Antibody substitutions at the surface of YgiN

The target was the quinol monooxygenase YgiN from the Rhizobium/Agrobacterium group: MSRPYKFIITIELRLETRDEILARAPEVQAATRAEPGCLAYDFFTCTNDPDRLVFVESWKDEAAHAFHMEQDHTKRFIAFHEQFHRSLTFETINAEA

The starting binder was an antibody Fv, numbered sequentially along each chain: VH: QVQLQQSGAELVKPGASVKLSCKASGYEPLYLYIQWVKQRPGQGLEWIGEIGSGSSFKNYNQKFKGKATLTVDTSSSTAYMQLSSLTSEDSAVYYCANYNSRGDYWGQGTTLTVSS VL: DVVMTQTPLSLPVSLGDQASISCRSSQSLLSKKGKRYLHWYLQKPGQSPKLLIYKASRRASGVPDRFSGSGSGTDFTLKISRVEAEDLGVYFCSQEALRPETFGGGTKLEIK

Folding the sequences together gives this model.
């Protein structure tokens, strides 16, 4: 039925741009957390790998995430950090009932 | 696990265009990120460019600007590379790849032969 | 563009031998924070390249520990402690510290 759409995005950076990306985090997090259907929107760093960023997201449903992907604050943030990726992985988190 | 399936071999005439495809499975379509690489016989590998499916992000090796055009269809999880104004120098195996820190995923390659 | 030069071009070996392959870049691949943006791939006949080592020394998933990478700056080495038949093929180094990504010309590891 209706269960949260949760996932983890792991980004490996190609360049030393972690701090530049994280400097933009508060603004995009604030705007995103204000969206209807955003349940969680958190950024993490790896304690032993400064080139690895982890985004943990939880959405009311897939439609709420699709709405998020169309927002200007999302598009600007993605356009900025995409240029620095080596790789991106996406992993859904399934809540088993 | 990501799998990349490329379109079959192409035999084309000089001056034509060709569109090569790279279909991804085992990956969320909105986050697909594809690299393209050229390998000519007896020569090394050349990076052509990259494209992300969740945005208009594209990045080309300047050497291939005007030769290659990268697109993505998120609904089918398929990346495309169009090569225009083909010459014999374009005869090669073309790979698509999804770089991953645990182990890159590469397609099987598409052989393009440009012959009169 | 960063030129990647591999030596030797061909490396004949017997099974069980140690093998060593060198890769030299025309520019330093060392970042200010000590990162090394050099990778190693193996391409077996009729197959696509497969990642062996990333960031100079980190083994990709499923890569046996007989493979090791080392080096910094402009000089990098791939070592195979005991060559097995599955290791035969062409080895490429690559860099993605500077755009465009560039590859070495390859080293063919083959039986004597």
């Amino acid at each position: 039925m209706s269960r949260p759409y949760k996932f983890i995005i792991t980004i490996e950076l190609r360049l030393e741009t972690r701090d530049e990306i994280l400097a933009r985090a508060p603004e995009v997090q604030a705007a995103t957390r204000a969206e209807p259907g955003c349940l969680a929107y958190d950024f993490f760093t790896c304690t032993n790998d400064p080139d690895r960023l982890v985004f943990v997201e939880s959405w009311k449903d897939e439609a709420a995430h699709a709405f998020h992907m169309e927002q200007d604050h999302t598009k600007r943030f993605i356009a900025f950090h995409e240029q620095f990726h080596r790789s991106l992985t996406f992993e859904t988190i399934n809540a088993e009932a | 696990q990501v799998q990349l399936q490329q379109s079959g071999a192409e035999l084309v005439k000089p001056g034509a265009s060709v569109k090569l495809s790279c279909k991804a499975s085992g990956y969320e379509p909105l986050y697909l990120y594809i690299q393209w690489v050229k390998q000519r016989p007896g020569q090394g590998l050349e990076w052509i460019g990259e494209i992300g499916s969740g945005s208009s992000f594209k990045n080309y090796n300047q050497k291939f600007k005007g030769k290659a055009t990268l697109t993505v269809d998120t609904s089918s999880s398929t990346a495309y590379m169009q090569l225009s104004s083909l010459t014999s120098e374009d005869s090669a195996v073309y790979y698509c790849a999804n770089y991953n820190s645990r182990g890159d995923y590469w397609g099987q390659g598409t052989t393009l032969t440009v012959s009169s | 563009d960063v030129v990647m030069t591999q030596t030797p071009l061909s490396l004949p070996v017997s099974l069980g031998d140690q093998a060593s392959i060198s890769c030299r870049s025309s520019q330093s691949l060392l970042s200010k924070k000590g990162k090394r943006y050099l990778h190693w791939y193996l391409q077996k006949p009729g197959q696509s390249p497969k990642l062996l080592i990333y960031k100079a020394s980190r083994r990709a998933s499923g890569v046996p520990d007989r493979f090791s990478g080392s080096g910094s700056g402009t000089d990098f080495t791939l070592k195979i402690s005991r060559v097995e038949a599955e290791d035969l093929g062409v080895y490429f180094c690559s860099q993605e510290a500077l755009r465009p990504e560039t590859f070495g010309g390859g080293t063919k590891l083959e039986i004597k």

The site spanned target strands bearing Ile9, Glu12, Arg86, Leu88 and Phe90, a helical stretch with Glu82 and Gln83, and loops with Arg14, Glu16, Asp49 and Asp51. Every structure, gain, loss and tie described here was computed rather than measured. The best design so far served as each mutant's parent.

1. Together, heavy-chain N100E and D104N and light-chain R58S loosened predicted binding. In the parent, heavy-chain Asp104 formed a salt bridge with target Arg86, and light-chain Arg58 did so with target Asp49. Neutral replacements may have cost these pairings, but the mutant could not be placed reliably.

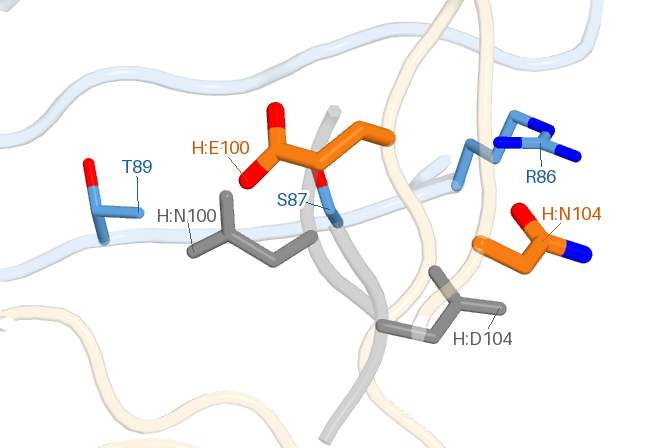
Heavy-chain N100E and D104N are shown by target Arg86, Ser87 and Thr89, with old side chains gray, new ones orange and target residues blue. Only one of the repeated predictions is pictured each time, with dashes for its possible hydrogen bonds; a bond that most other predictions lack is treated as absent in the text.

2. Heavy-chain Y31N with light-chain G34A was predicted to make a poorer binder. Heavy-chain Tyr31 had lain against target Ile9, Leu88 and Phe90 and hydrogen-bonded to His65. Asparagine was probably too small and polar for that largely hydrophobic patch, though the mutant's position was uncertain.

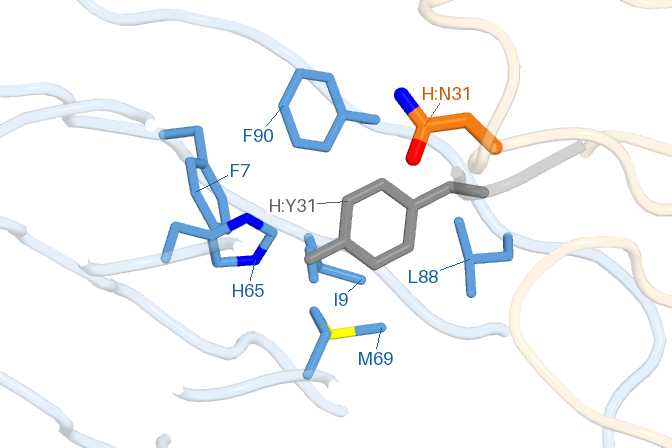
Heavy-chain Y31N is overlaid on the parent's pose near target Ile9, His65, Leu88 and Phe90.

3. With light-chain K33Y, Y37H and H39D, estimated affinity fell below the parent's. Light-chain Lys33 had touched target Glu16, and light-chain Tyr37 had rested on target Arg14. No dependable pose emerged to explain the loss.

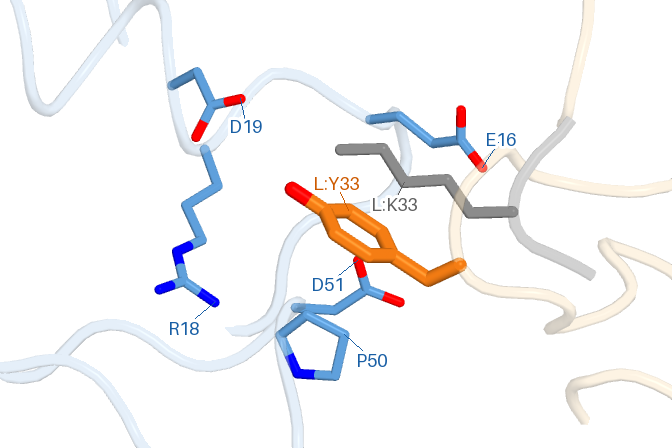
Light-chain K33Y is shown near target Glu16, Pro50 and Asp51.

4. Next came heavy-chain F57H and D104T, and the modelled hold was looser. Heavy-chain Phe57 had covered target Glu82 and Gln83, and histidine offered a smaller, more polar ring. The acid facing target Arg86 was also gone again. Either could have mattered, as the pose was unresolved.

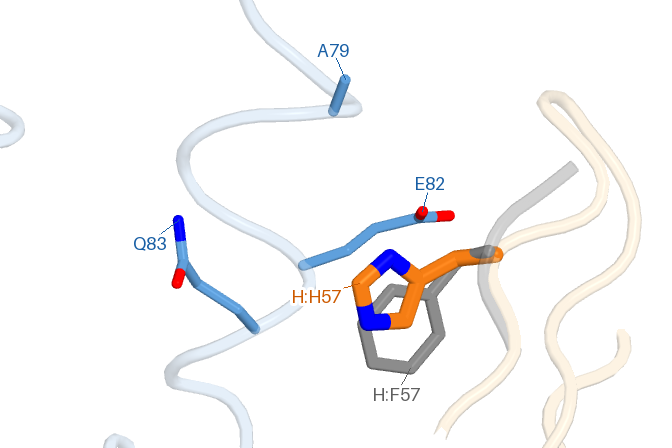
Heavy-chain F57H is overlaid on the parent's pose beside target Ala79, Glu82 and Gln83.

5. Heavy-chain N100H and light-chain R99W weakened predicted binding. Heavy-chain Asn100 had only grazed the target, while light-chain Arg99 sat against the like-charged target Arg14. Removing that repulsion did not rescue the pair, and no trustworthy pose showed why.

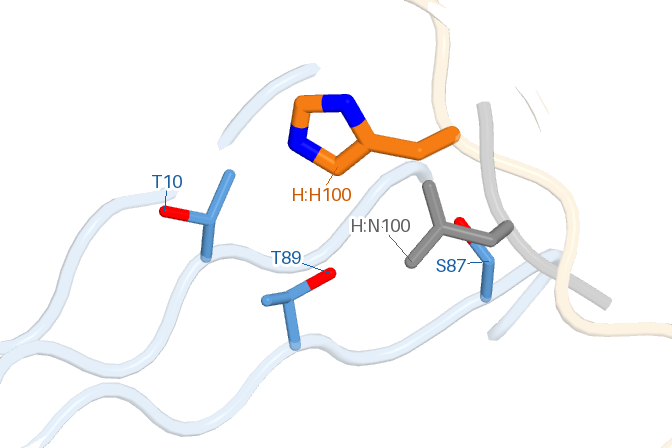
Heavy-chain N100H is shown near target Thr10, Ser87 and Thr89.

6. Heavy-chain Y31T and S55N with light-chain K32L were expected to leave a weaker binder. The heavy chain gave up Tyr31, its ring on the hydrophobic patch, and Ser55, which had hydrogen-bonded to target Glu82. The pose was doubtful, but this second small replacement suggested that position 31 needed bulk.

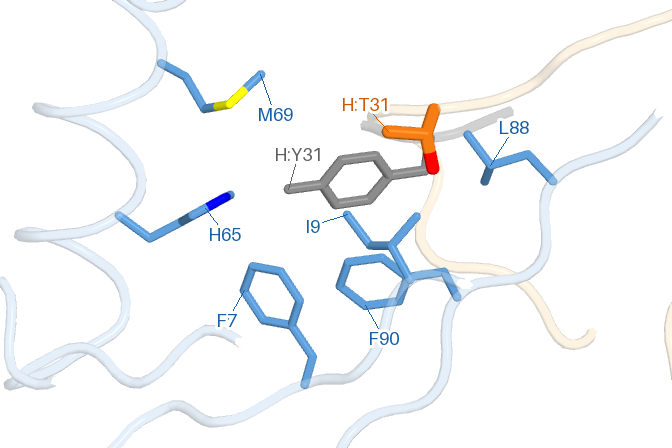
Heavy-chain Y31T is shown near target Ile9, His65, Leu88 and Phe90.

7. For heavy-chain Y33K and F57W, estimated affinity rose above the parent's. Tyr33 had simply leaned on target His85, whereas lysine hydrogen-bonded to the backbone of target Glu82 and His85. Its amine plausibly suited the carbonyls exposed where a helix ends. Tryptophan kept phenylalanine's contacts with target Glu82 and Gln83. Although heavy-chain Ser101 lost its hydrogen bond to target Glu12, both substitutions were carried forward.

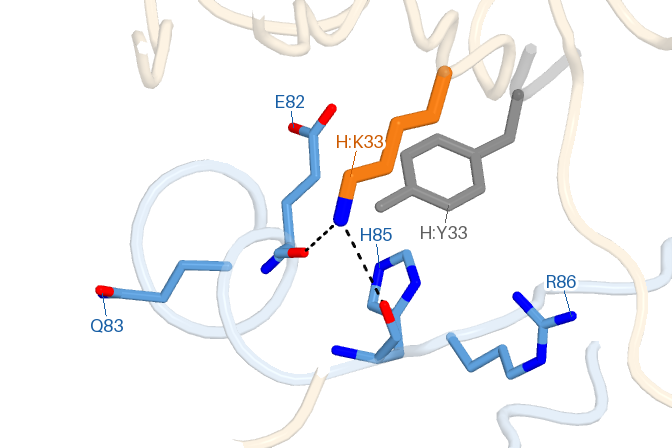
Heavy-chain Y33K is shown with target Glu82, Gln83, His85 and Arg86.

8. Heavy-chain L30Y and Y99E gave a looser computed hold. Position 30 still met target Met69, and glutamate at 99 added a salt bridge to target Arg86, where tyrosine had only rested. However, light-chain Tyr41 lost its hydrogen bond to that arginine. With acids already around it, Arg86 may have been better served by a ring.

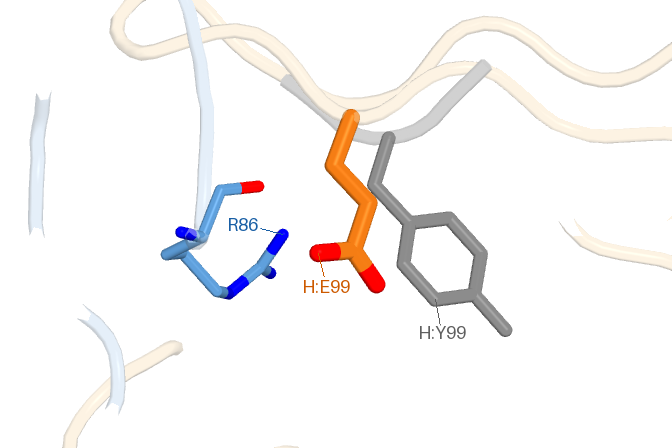
Heavy-chain Y99E is shown beside target Arg86.

9. Heavy-chain Y27N and light-chain S31D loosened predicted binding. Heavy-chain Tyr27 had hydrogen-bonded to the backbone of target Leu88, but the shorter asparagine made no lasting contact. Light-chain Ser31 had hydrogen-bonded to target Glu16, which aspartate hardly reached, perhaps because the acids repelled each other.

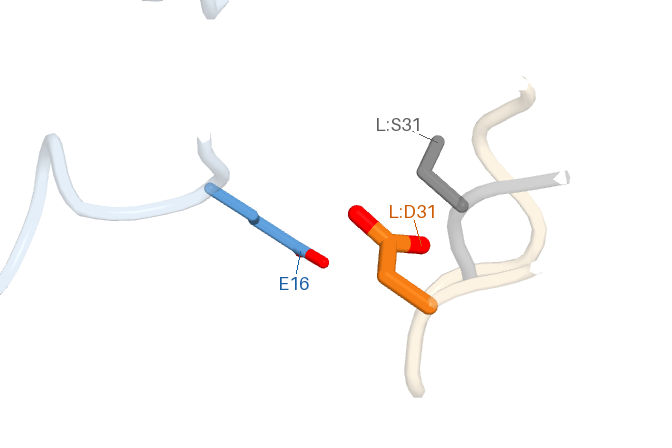
Light-chain S31D is shown beside target Glu16.

10. Heavy-chain S101L with light-chain Y37H and A97P was predicted to leave binding about unchanged. Leucine settled against target Thr10 and Glu12, and the backbone at the new proline hydrogen-bonded to target Arg14. Histidine, however, only brushed Arg14, where tyrosine had sat firmly. Gains and losses may have cancelled, and the parent was kept.

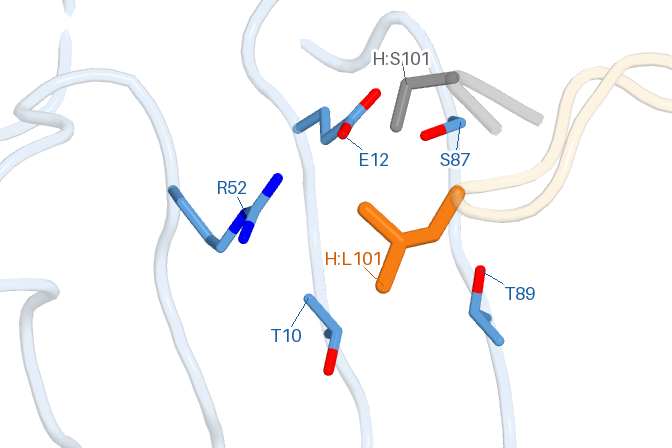
Heavy-chain S101L is shown near target Thr10, Glu12 and Thr89, with the old binder overlaid on the new pose.

11. With heavy-chain Y99T and D104S and light-chain A97V, estimated affinity was lower. Threonine stayed against target Arg86 and gained a backbone hydrogen bond to Leu88. But serine abandoned the salt bridge to Arg86, and light-chain His39 and Tyr41 also let go of it. The new backbone pairing apparently could not make up for this.

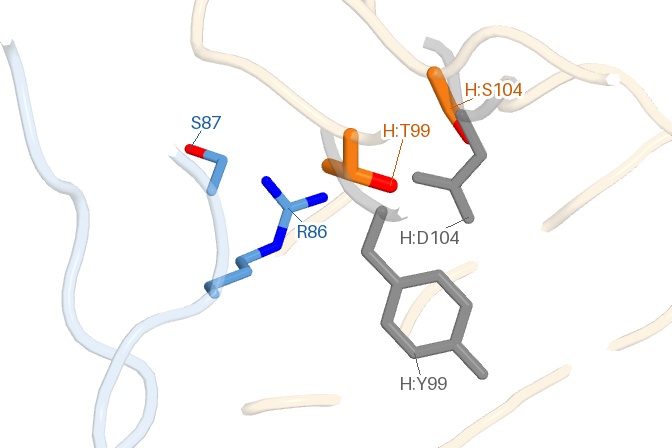
Heavy-chain Y99T and D104S are shown with target Arg86 and Ser87.

12. Heavy-chain G54F with light-chain R99W and E101D gave a tighter modelled hold. Where glycine had made no stable contact, phenylalanine lay along target Lys75, Ile78 and Ala79, and its backbone hydrogen-bonded to Glu82. Tryptophan replaced the positive charge near target Arg14 and rested on Arg14 and Leu15. Both the new aspartate and heavy-chain Glu50 formed salt bridges with Arg14. All three substitutions were kept. R99W had also appeared in a losing mutant, so its own contribution was unclear.

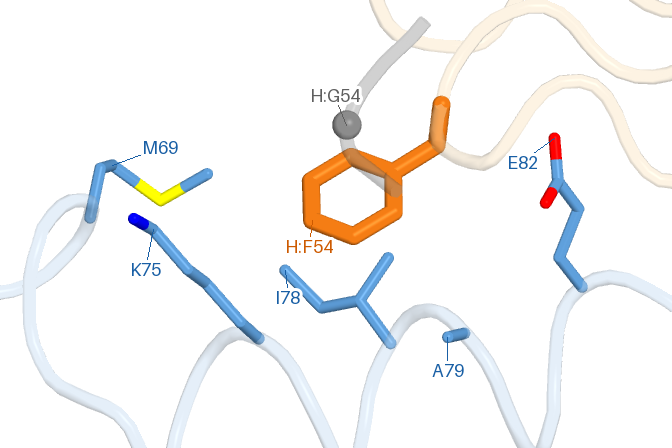
Heavy-chain G54F is shown with target Lys75, Ile78, Ala79 and Glu82.

13. Heavy-chain N100Y and light-chain K32Y weakened predicted binding sharply. Heavy-chain position 100 traded a backbone hydrogen bond to target Arg86 for contact with Thr89, and heavy-chain Phe54 slipped off target Lys75 and Ala79. Light-chain position 32 remained peripheral. Like the earlier glutamate and histidine, tyrosine may have been too large at position 100.

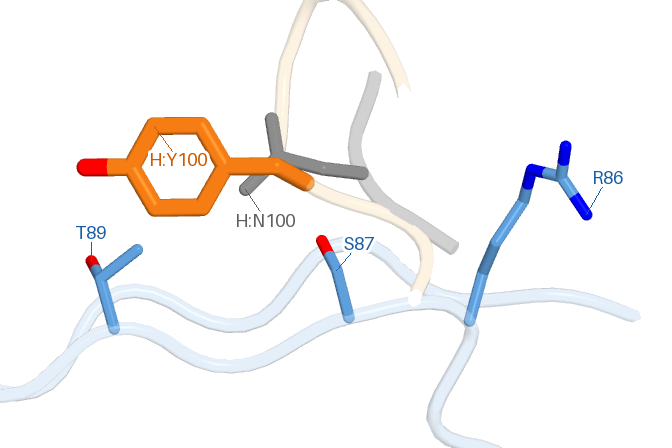
Heavy-chain N100Y is shown with target Arg86, Ser87 and Thr89.

14. Heavy-chain F54L and S101N with light-chain K33N were predicted to make a poorer binder. Leucine kept target Ile78 but lost Lys75 and Ala79, suggesting that the helix favored a broad ring. Light-chain Asn33 added hydrogen bonds to target Glu16 and Asp51, yet gave up a positive charge beside those acids.

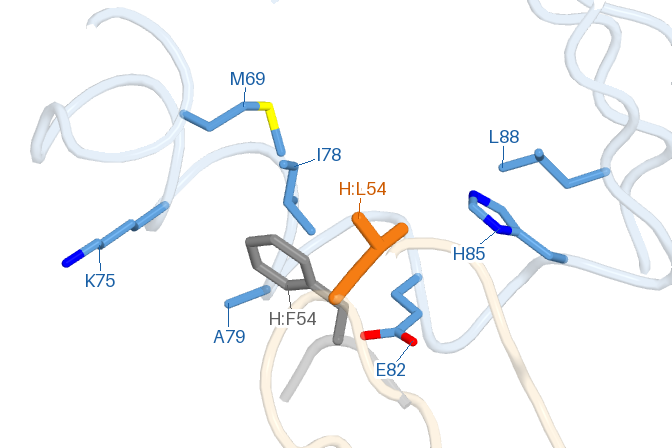
Heavy-chain F54L is shown near target Lys75, Ile78, Ala79 and Glu82.

15. For heavy-chain S101N and light-chain E96V, estimated affinity dropped. Asparagine gained a hydrogen bond to target Glu12, but valine could not reproduce glutamate's salt bridge with target Arg86 and scarcely met it. That lost pairing was the likelier cause.

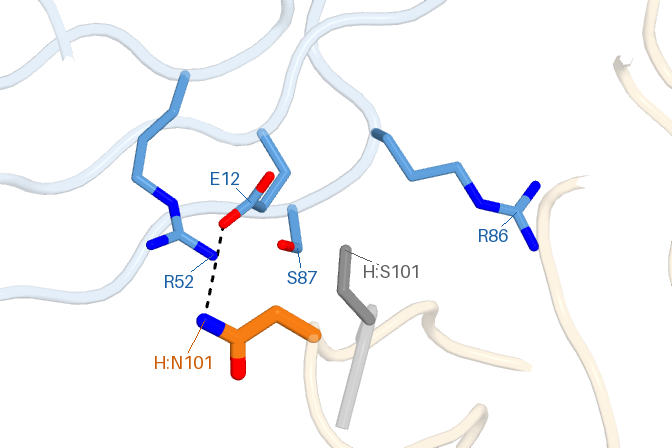
Heavy-chain S101N is shown with target Glu12, Arg52, Arg86 and Ser87.

16. Light-chain R58N and E96Y gave a looser computed hold. Tyrosine stayed against target Arg86 and made a backbone hydrogen bond to Arg14, but the salt bridge to Arg86 was gone. So were those from light-chain Arg58 to target Asp49 and light-chain Lys55 to target Asp51. Neutral contacts seemed a poor exchange for matched charges.

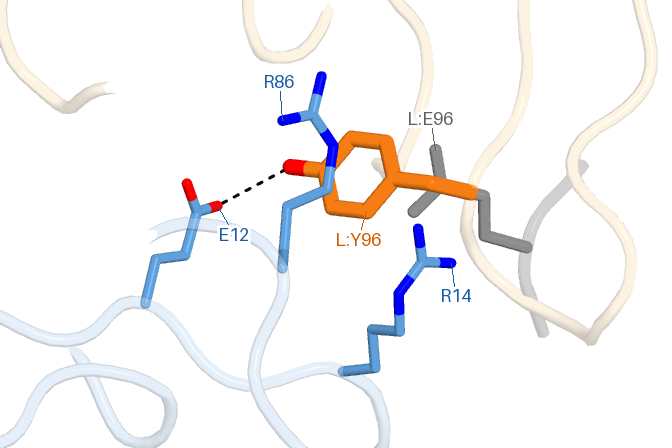
Light-chain E96Y is shown with target Glu12, Arg14 and Arg86.

17. Heavy-chain L30N and G52A tightened predicted binding. Asparagine nestled against target Met69 and alanine against target Glu82, both only skimmed before. Light-chain His39 and Tyr41 also gained hydrogen bonds to target Arg86. The methyl group may have filled a small gap, though neither substitution was tested alone. Both were kept.

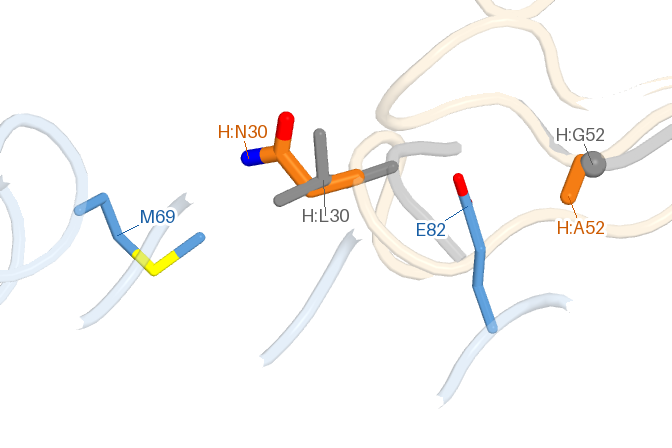
Heavy-chain L30N and G52A are shown with target Met69 and Glu82.

That mutant was the best overall, with a confidently modelled interface and far better predicted binding than the start: VH: QVQLQQSGAELVKPGASVKLSCKASGYEPNYLKIQWVKQRPGQGLEWIGEIASFSSWKNYNQKFKGKATLTVDTSSSTAYMQLSSLTSEDSAVYYCANYNSRGDYWGQGTTLTVSS VL: DVVMTQTPLSLPVSLGDQASISCRSSQSLLSKKGKRYLHWYLQKPGQSPKLLIYKASRRASGVPDRFSGSGSGTDFTLKISRVEAEDLGVYFCSQEALWPDTFGGGTKLEIK

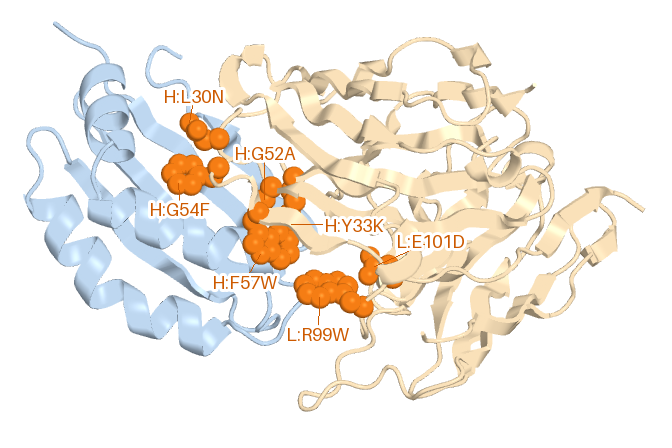
The final complex is shown with the target pale blue, the binder pale orange and side chains differing from the start as orange spheres.

So what did this target want? Substitutions always came in groups, so each preference was an inference. The predictions favored heavy-chain aromatics: Tyr31 on the target's Ile9, Leu88 and Phe90 patch, Tyr27 reaching the Leu88 backbone, and Phe54 and Trp57 along the helix. Heavy-chain Lys33 suited that helix's end, with compact Ala52 and Asn30 against target Glu82 and Met69.

They also favored matched charges. Target Arg86 took heavy-chain Asp104 and light-chain Glu96, flanked by heavy-chain Tyr99 and light-chain Tyr41. Target Arg14 took heavy-chain Glu50 and light-chain Asp101, with light-chain Tyr37 and Trp99 alongside. The target's acidic loops suited light-chain Lys33, Lys35, Lys55 and Arg58.

The predictions argued against shrinking those rings, neutralizing those salt bridges, enlarging heavy-chain Asn100 or placing an acid beside target Glu16.